# Mutating a nanobody against ClpS

The target is the ATP-dependent Clp protease adapter protein ClpS: MSESQVKENIRPVLDIEPPRDYKVIYLNDEVTTYEFVIESLLNVFNYDEDDAREKSLEINDEGAGVVAVLPFEIAEQKGVEVLMSARNHGYPLEVKLESN

The starting nanobody, numbered sequentially along its chain: QVQLVESGGGSVQAGGSLRLSCAASGSISSFYVLGWFRQAPGKEREGVAALIRESGGTYYADSVKGRFTVSLDNAKNTVYLQMNSLKPEDTALYYCAAIDKPIIVYSGGSAKVYWGQGTQVTVSA

In silico complex, binder last:
């Protein structure tokens, strides 16, 4: 049997690995302030100020924005941190995780 | 109606230990995250420790890592915070908190956060 094709016949199964990274997504709403969103990006995701402002505008304009792509456990931790901070300030901001 | 009731707070000397308890009036299995927050006078409430119920994953603030341990006892419907090697800067009102649903996109709806009333921890130098 020829050598050249065995490897490629097997490769598609390995390409279907479980997702390792998750998108952290902010969903726009009409109550959460730009200031809160910007501060969360600076403090939780280490954005610089210009990038945080730009991302905040994107979320507002598009209805949602991916703020980070991180391993599941880290994405979950950070998403939960932002969600709880928002609720502590009375904001309905939703933070969701989606496999990348 | 879910209520969270903290207990176990008190005064302790630096280097000491305390264990906080948080009892839930409803089934604790209905929550996605169980955790602890604290608020020192004049500061904002900050996350201390959290446990993701299904996976068993835990999170700790850097300031408490290695000293505090969050755990869950399903049979007693209670989440605990074991606090060792306490420092004066750990002085705060400690709150139990819970999130009722996963934040994965397909879970739908808004996550609700439930807060307890708090239990005071005071650490003397």
């Amino acid at each position: 049997m020829s050598e050249s094709q065995v490897k490629e016949n097997i490769r598609p199964v390995l390409d279907i690995e479980p997702p390792r990274d998750y998108k952290v997504i902010y969903l726009n709403d009409e109550v959460t302030t730009y200031e809160f969103v910007i501060e969360s990006l600076l403090n939780v995701f280490n954005y610089d100020e210009d990038d945080a402002r730009e991302k905040s505008l994107e979320i507002n304009d598009e209805g949602a924005g991916v703020v980070a792509v991180l391993p599941f456990e880290i994405a979950e931790q950070k998403g939960v941190e932002v969600l709880m901070s928002a609720r502590n300030h009375g904001y309905p901001l939703e933070v969701k995780l989606e496999s990348n | 109606q879910v209520q969270l009731v903290e207990s176990g707070g008190g005064s302790v000397q630096a280097g000491g230990s305390l264990r906080l308890s948080c009892a839930a009036s409803g089934s604790i299995s209905s929550f996605y995250v169980l955790g602890w927050f604290r608020q020192a006078p004049g500061k904002e409430r900050e996350g201390v420790a959290a446990l993701i119920r299904e996976s068993g994953g835990t999170y700790y603030a850097d300031s408490v890592k290695g000293r505090f341990t969050v755990s869950l006892d399903n049979a007693k419907n209670t989440v605990y915070l074991q606090m060792n090697s306490l420092k004066p800067e750990d002085t705060a009102l400690y709150y139990c908190a819970a999130i009722d649903k996963p934040i994965i996109v397909y879970s739908g709806g808004s996550a609700k956060v439930y807060w307890g009333q708090g239990t005071q921890v005071t650490v003397s130098a």

All structures and binding outcomes here are computer predictions, and none comes from a measurement.

## The CDR loops and the target's helical face

The first mutant is Gly57Ser + Ile99Leu, and the modelled interface improves. In the binder's CDR3, Ile99 lies against target Leu83 and Met84, whereas leucine reaches Val80 and Leu83, staying on the same hydrophobic stretch of helix. Binder Ile104 also picks up target Leu97, and the backbone of binder Ala111 gains a hydrogen bond to target Glu94. Position 57 in CDR2 has no lasting contact as either residue, so the leucine is the likelier cause, though it is not tested alone. This mutant becomes the running best.

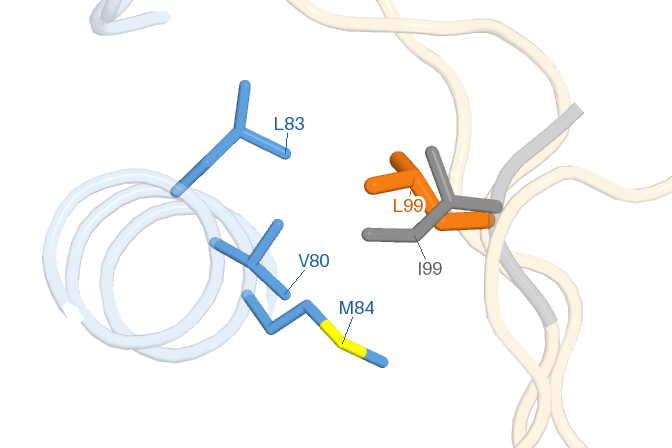
Ile99Leu beside target Val80, Leu83 and Met84, with the old side chain in gray, the new one in orange and target residues in blue. Dashes in these pictures mark polar contacts in a single prediction; the discussion ignores those that don't recur across predictions.

With Ile52Tyr + Ile103Met, the modelled interface deteriorates sharply. In the running best, Ile52 in CDR2 rests against target Glu76. Ile103 in CDR3 sits among target Gly79, Val80 and Leu97, where helix meets strand, and its backbone hydrogen-bonds to that of Leu97. The mutant cannot be placed reliably on the target. Either the bulky ring or the longer, more flexible methionine could be responsible, and both are dropped.

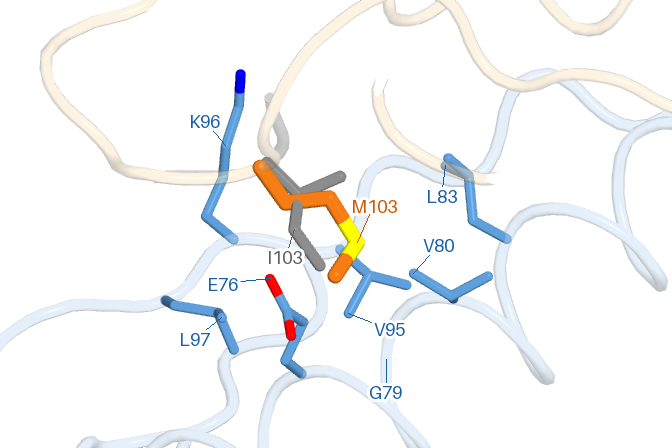
Ile103Met with target Gly79, Val80, Leu97 and their neighbours.

Val33Tyr + Val105Lys + Ala111Tyr is expected to be a weaker binder. Tyr33 in CDR1 keeps the valine's contact with target Val80 and adds Glu76, but binder Tyr32 loses Val80. Lys105 only grazes target Lys96, a like charge, where the valine had no steady partner. Tyr111 still touches target Leu83 and leans on Glu94, but the alanine's backbone hydrogen bonds to Arg87 and Glu94 disappear, as does the bond from binder Ser110 to Glu94. New contacts from binder Phe37 and Tyr59 apparently fail to make up for this, and the running best stands.

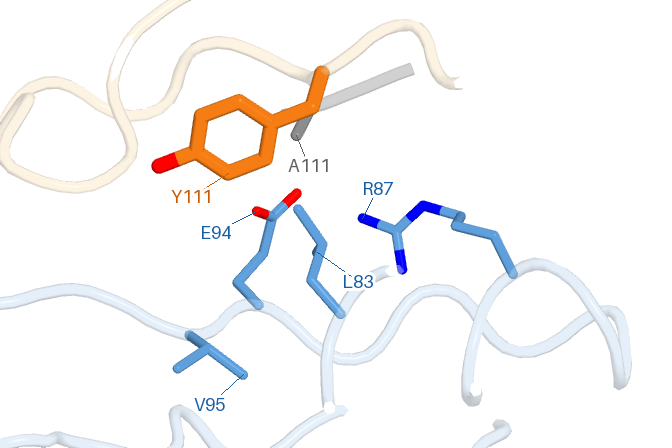
Ala111Tyr near target Leu83, Arg87, Glu94 and Val95.

Next comes Ile103Thr + Ala111Ser, which is predicted to bind far more weakly. No dependable binding arrangement emerges. Both mutations put a hydroxyl against a nonpolar part of the target: position 103 faces Val80 and Leu97, and position 111 faces Leu83. Burying a polar group without a partner costs energy, which may explain the result, but the share of each mutation is unknown. Neither is kept.

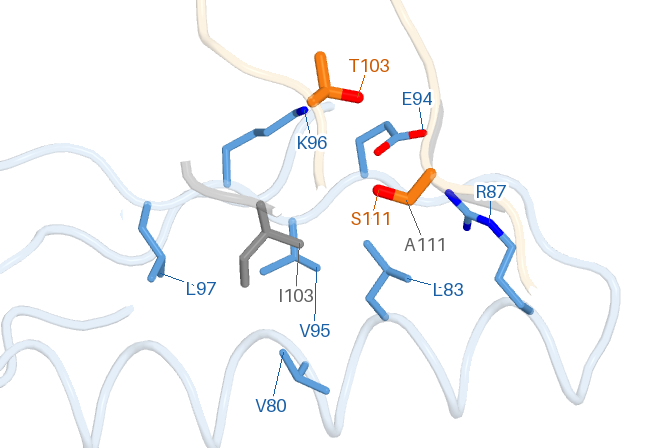
Ile103Thr + Ala111Ser laid onto the earlier design's pose, with target Val80, Leu83, Arg87, Glu94 and Leu97.

Ile52His + Ile104Tyr + Gly108Glu leaves the modelled interface about the same. His52 keeps the isoleucine's contact with target Glu76, adds a hydrogen bond to it and reaches Val80. Tyr104 touches target Phe72 and Leu97 just as Ile104 does, and position 108 stays out of the interface. Meanwhile binder Leu99 and Ala111 slip off target Leu83, and Ala111 loses its bond to Arg87. Gains and losses may simply cancel, and the running best is unchanged.

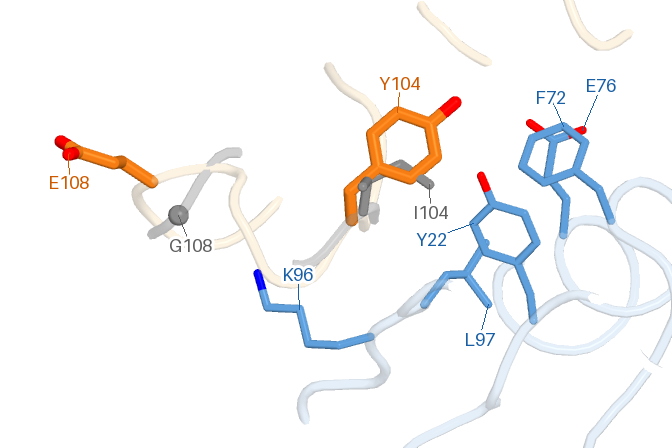
Ile104Tyr + Gly108Glu with target Tyr22, Phe72, Glu76, Lys96 and Leu97.

## CDR1 and the junction of helix and strand

Tyr32Asn, made on its own, is expected to be a much weaker binder. The CDR1 tyrosine does two jobs, hydrogen-bonding to target Glu76 while lying against Glu76 and Val80. With asparagine, the nanobody finds no convincing position on the target. An amide can form hydrogen bonds too, but it presumably lacks the reach and broad nonpolar face needed here. The tyrosine stays.

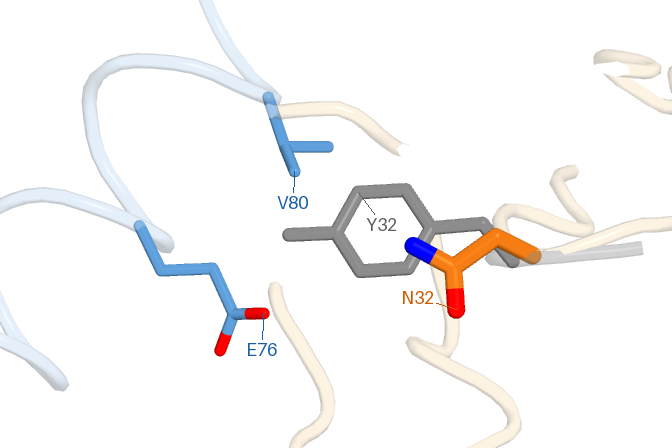
Tyr32Asn next to target Glu76 and Val80.

The modelled interface deteriorates badly with Ile103Pro + Ile104Leu, and the predicted placement is too uncertain to yield contacts. Before the change, binder Ile104 touches target Phe72 and Leu97, while Ile103 pairs its backbone with Leu97. Proline has no backbone NH and restricts the shape of a loop, so it could disrupt that pairing. This makes it the likelier culprit over the conservative change beside it. The pair is discarded.

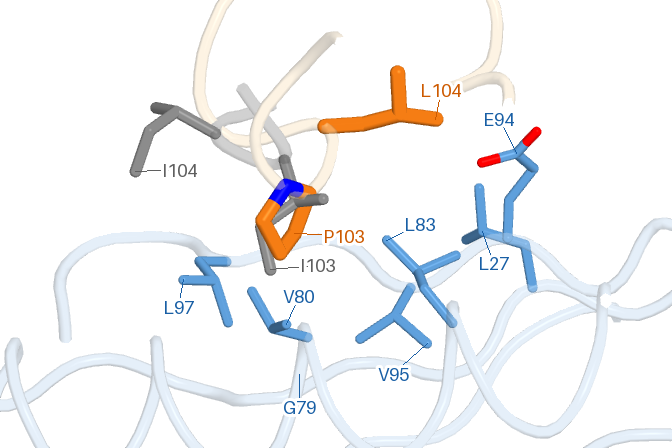
Ile103Pro + Ile104Leu with target residues including Gly79, Val80, Leu83 and Leu97.

Ile103Leu alone gives a design expected to be a stronger binder. Leucine touches the same target residues as isoleucine, Gly79, Val80 and Leu97, and the backbone bond to Leu97 is not even seen in this model. The contacts therefore do not explain the gain. Leucine branches one carbon farther from the backbone, which may fit better in the space over Gly79, a residue with no side chain. Leu103 joins the running best.

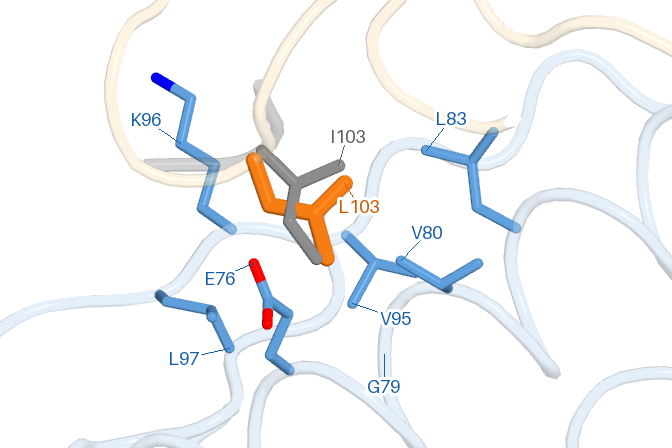
Ile103Leu among target Gly79, Val80, Leu97 and nearby residues.

## Along CDR3, from its base to its tip

After Ala97Thr + Ser110Pro, the modelled interface improves. At the base of CDR3, Ala97 hardly reaches target Met84, while the larger threonine makes proper contact. Pro110 gives up the serine's hydrogen bond to target Glu94 and only brushes that residue, so the bond appears dispensable. Better filling beside Met84 or a stiffer loop could account for the gain. Both mutations are carried forward.

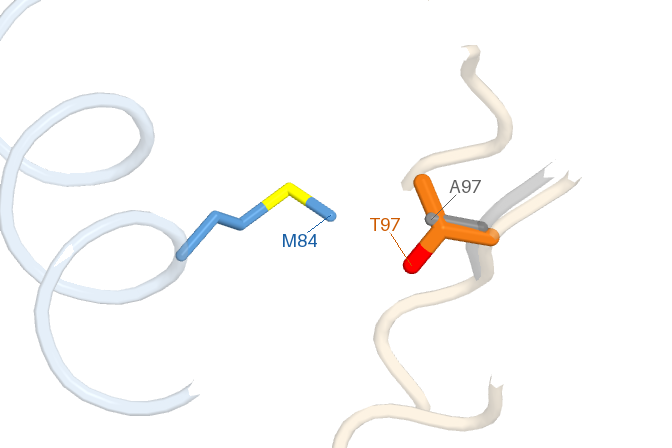
Ala97Thr beside target Met84.

Pro102Ser + Ile104Leu + Val105Ser is predicted to be a stronger binder. In the running best, Ile104 touches only target Leu97, whereas Leu104 spans Tyr22, Phe72 and Leu97, a hydrophobic patch well suited to an aliphatic side chain. Val105 only skims target Lys96, but Ser105 hydrogen-bonds to it through its backbone. Position 102 makes no steady contact before or after. Binder Tyr106 also settles against target Glu98, although binder Lys101 comes close to the like-charged Lys96. The credit belongs to the set, which becomes the running best.

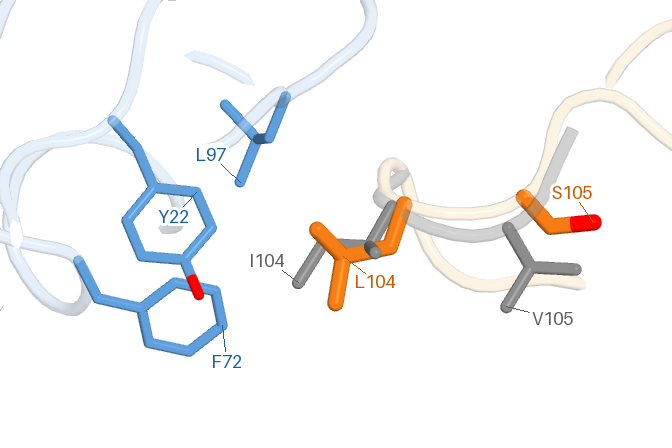
Ile104Leu + Val105Ser with target Tyr22, Phe72 and Leu97.

With Leu103Val, the modelled interface deteriorates greatly. In the running best, Leu103 shows the backbone bond to target Leu97 again. Valine keeps that bond and the contacts with target Val80 and Leu97, but no longer reaches Gly79. Binder Lys101 moves away from target Lys96, with no evident rescue. Since this is a single mutation, the side chain at 103 clearly matters, and the shorter valine probably leaves a gap against the helix. Leucine is retained.

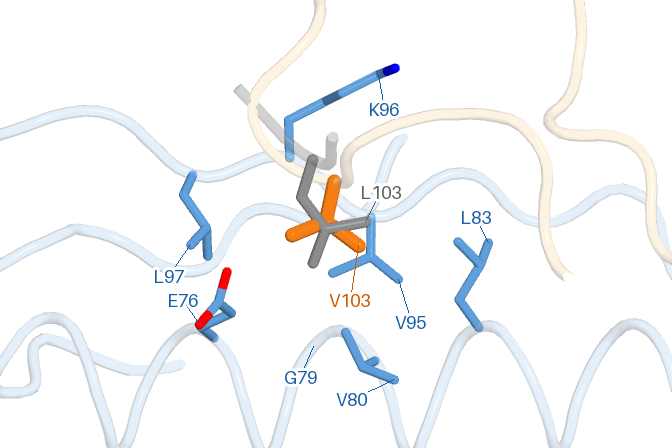
Leu103Val with target Gly79, Val80, Leu97 and their surroundings.

Leu104Ile + Ser105Gly is expected to bind about as well as the running best. Ile104 holds on to target Phe72 but loses Tyr22 and Leu97. Gly105 preserves the hydrogen bond to target Lys96, which comes from the backbone and needs no side chain. Elsewhere, binder Tyr59 gains a bond to target Glu76, and binder Tyr106 touches target Leu27. These positions seem more forgiving than 103, but the mutant is not adopted.

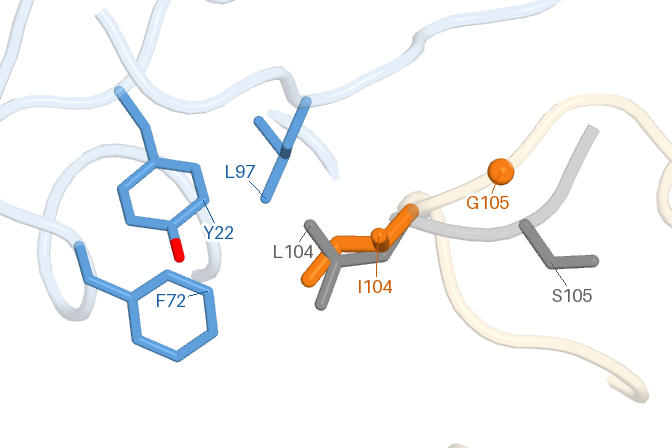
Leu104Ile + Ser105Gly near target Tyr22, Phe72 and Leu97.

## CDR1 and CDR2 around target Glu76

Tyr32Arg makes the modelled interface deteriorate severely. Arginine could in principle replace the tyrosine's hydrogen bond to target Glu76 with a salt bridge, yet no trustworthy complex is predicted. A flexible, charged chain is probably a poor substitute for a flat ring that also covers target Val80. The running best keeps Tyr32.

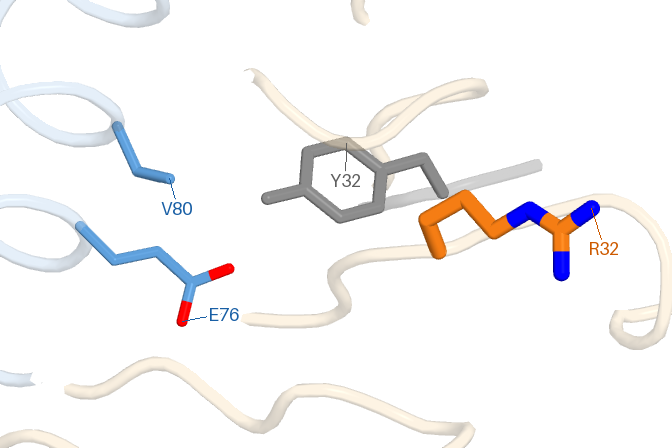
Tyr32Arg beside target Glu76 and Val80.

Tyr32Arg + Tyr59Leu is expected to be a far weaker binder. This time there is a complex to inspect, and Arg32 holds no steady contact in it, leaving the tyrosine's interactions with target Glu76 and Val80 unreplaced. In CDR2, Leu59 keeps the tyrosine's contact with target Gln77 and adds Val80. Binder Ile52 also reaches Gln77, while binder Tyr106 lifts off target Glu98. The extra CDR2 contacts do not appear to compensate, and the mutant is set aside.

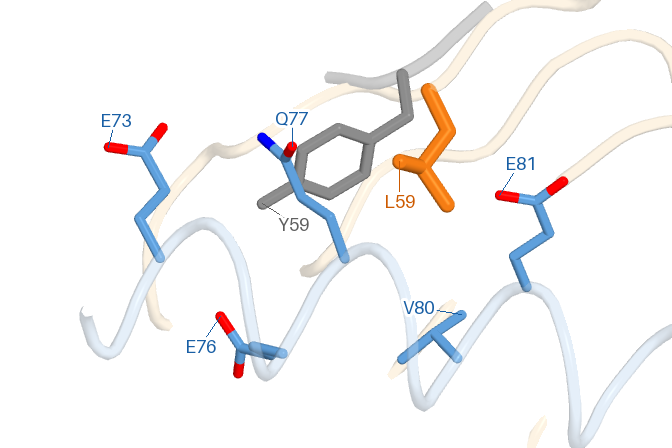
Tyr59Leu with target Glu73, Glu76, Gln77, Val80 and Glu81.

For Tyr32Asn + Ile52Leu + Tyr106Phe, the modelled interface deteriorates steeply. Asn32 loses the tyrosine's hold on target Glu76 and Val80, while Leu52 touches Glu76 as isoleucine did. In CDR3, Tyr106 lies against target Lys96 and Glu98 and hydrogen-bonds to Glu98. Phenylalanine, lacking the hydroxyl, keeps only Lys96, and binder Ser105 loses its bond to that lysine. Tyr32Asn was already very costly alone, so the price of the missing hydroxyl is unclear. None of these mutations is kept.

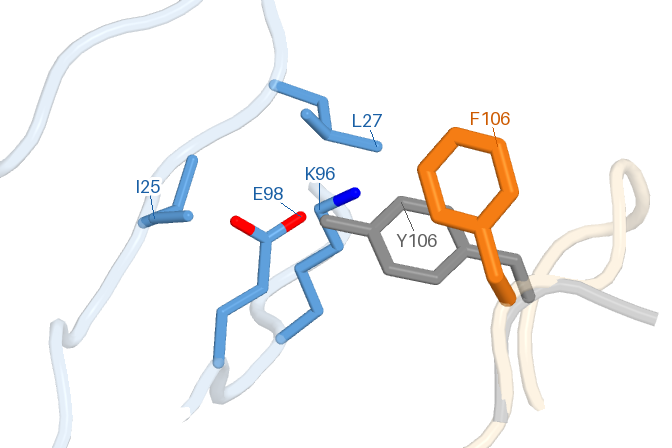
Tyr106Phe near target Ile25, Leu27, Lys96 and Glu98.

Tyr32Asn + Tyr59Gln is predicted to be a weaker binder. Asn32 only just reaches target Glu76 and has no contact with Val80. Gln59 stays against target Gln77 and adds a hydrogen bond to its backbone, while binder Ile52 gains Gln77 and Val80. On the other hand, binder Glu54 approaches the like-charged target Glu76, and binder Ser105 and Tyr106 lose their bonds to target Lys96 and Glu98. The drop is smaller than in the other Asn32 mutants, so Gln59 may offset part of the damage, but the running best stands.

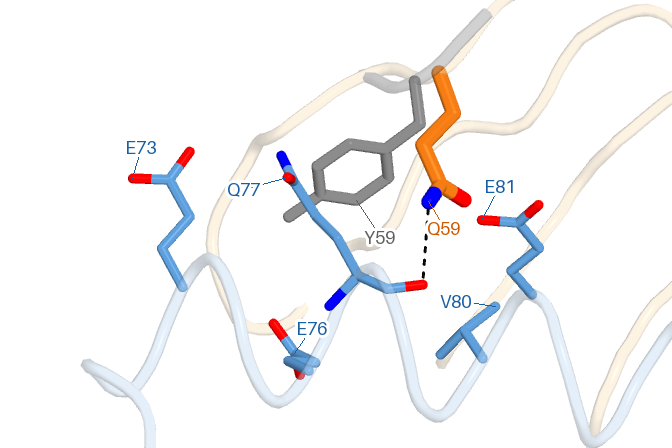
Tyr59Gln with target Gln77 and nearby Glu73, Glu76, Val80 and Glu81.

## Target Val80 and the neighbouring strand

Val33Met + Leu103Ile is expected to be a much weaker binder. Met33 extends the valine's contact with target Val80 to Met84, and Ile103 keeps all the leucine's partners, including the backbone bond to target Leu97. Binder Tyr59 gains a bond to target Glu76, but binder Tyr106 loses Glu98 altogether. The local contacts do not account for so large a drop. It agrees with the earlier preference for leucine at 103, though methionine may contribute, and both mutations are dropped.

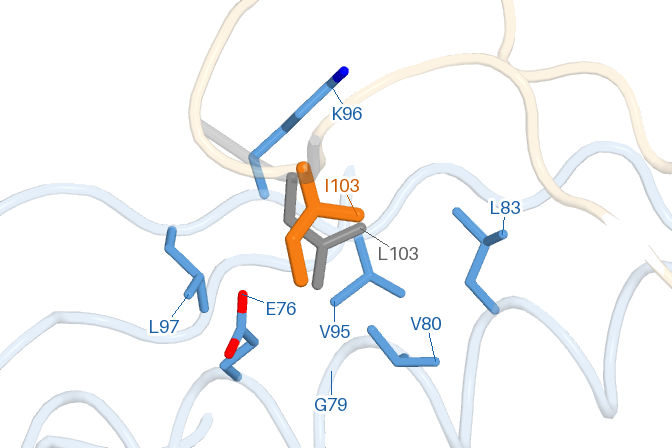
Leu103Ile against target Gly79, Val80, Leu97 and their neighbours.

With Ile52Ser + Leu103Trp, the modelled interface deteriorates heavily. Ser52 trades the isoleucine's nonpolar contact with target Glu76 for a hydrogen bond, and binder Ser55 and Tyr59 bond to Glu76 too. Trp103 keeps the leucine's neighbours, spreads to target Glu76 and Leu83, and hydrogen-bonds to Val95 and Lys96. However, the backbone pairing with Leu97 is gone, binder Tyr32 leaves target Val80, and binder Tyr106 loses its bond to target Glu98. The large ring may gain its contacts by displacing more useful ones. The running best is unchanged.

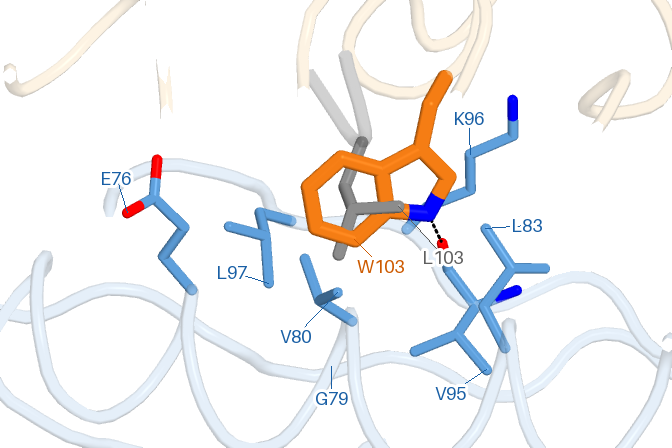
Leu103Trp with target Glu76, Gly79, Val80, Leu83, Val95, Lys96 and Leu97.

Val33Asn + Tyr106Glu is expected to be a far weaker binder. Where Val33 rests on target Val80, the polar asparagine only grazes Val80 and Glu76. Glu106 loses the tyrosine's contacts with target Lys96 and Glu98, perhaps because it lacks the ring and shares the charge of Glu98. Binder Tyr32, Phe37 and Glu44 also lose contacts, with target Val80, Asn88 and His89 respectively. New interactions from binder Leu99, Ser102 and Ser105 do not seem to cover the losses, and neither mutation is kept.

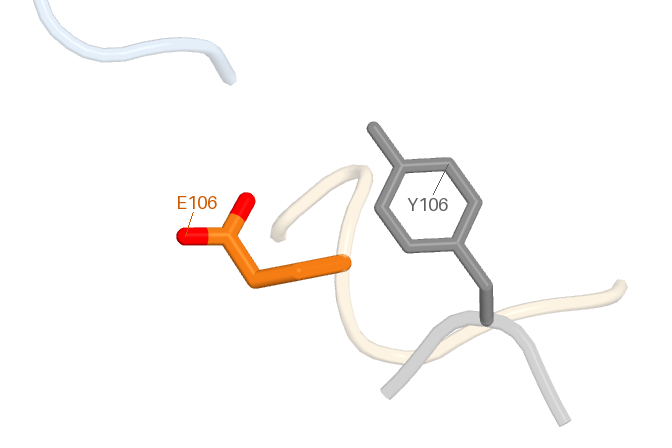
Tyr106Glu with the old binder laid onto the new pose, where no target residue is close enough to be drawn.

## The whole interface

The best design overall carries Gly57Ser + Ala97Thr + Ile99Leu + Pro102Ser + Ile103Leu + Ile104Leu + Val105Ser + Ser110Pro. Its interface is confidently modelled, and it is expected to be a much stronger binder than the starting nanobody.

Its sequence is: QVQLVESGGGSVQAGGSLRLSCAASGSISSFYVLGWFRQAPGKEREGVAALIRESGSTYYADSVKGRFTVSLDNAKNTVYLQMNSLKPEDTALYYCTALDKSLLSYSGGPAKVYWGQGTQVTVSA

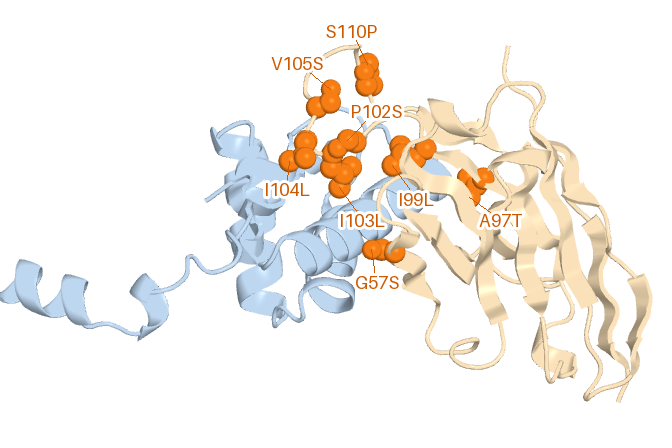
The whole final complex, with the target in pale blue, the binder in pale orange and side chains that differ from the start as orange spheres.

The predictions favor a binder that covers the ClpS helix with nonpolar side chains and runs CDR3 along the adjacent strand. The clearest preferences are at binder positions 32 and 103. Tyrosine at 32 supplies both a hydrogen bond to target Glu76 and a ring against Val80, and neither asparagine nor arginine replaces it. Leucine at 103 fits among target Gly79, Val80 and Leu97 while its backbone pairs with Leu97. It outperforms isoleucine and valine in direct comparisons, and mutants containing methionine, threonine, proline or tryptophan there all fare poorly, though each carries another change.

The supporting positions rest on combined mutations, so the evidence is softer. The favored design sets binder Val33 on target Val80, Thr97 on Met84, Leu99 and a small Ala111 on Leu83, and Leu104 on Tyr22, Phe72 and Leu97. Binder position 105 bonds to target Lys96 through its backbone, and Tyr106 offers a ring and hydroxyl to target Glu98. The framework residues Phe37, Glu44, Arg45 and Trp115, never varied, cover the end of the helix around target Asn88 and His89.

Binder positions 52, 104 and 105 show some room for change. Elsewhere, the predictions argue against putting polar groups on the hydrophobic contacts, shortening the side chain at 103, or adding bulk that gains contacts at the expense of CDR3's backbone hydrogen bonds.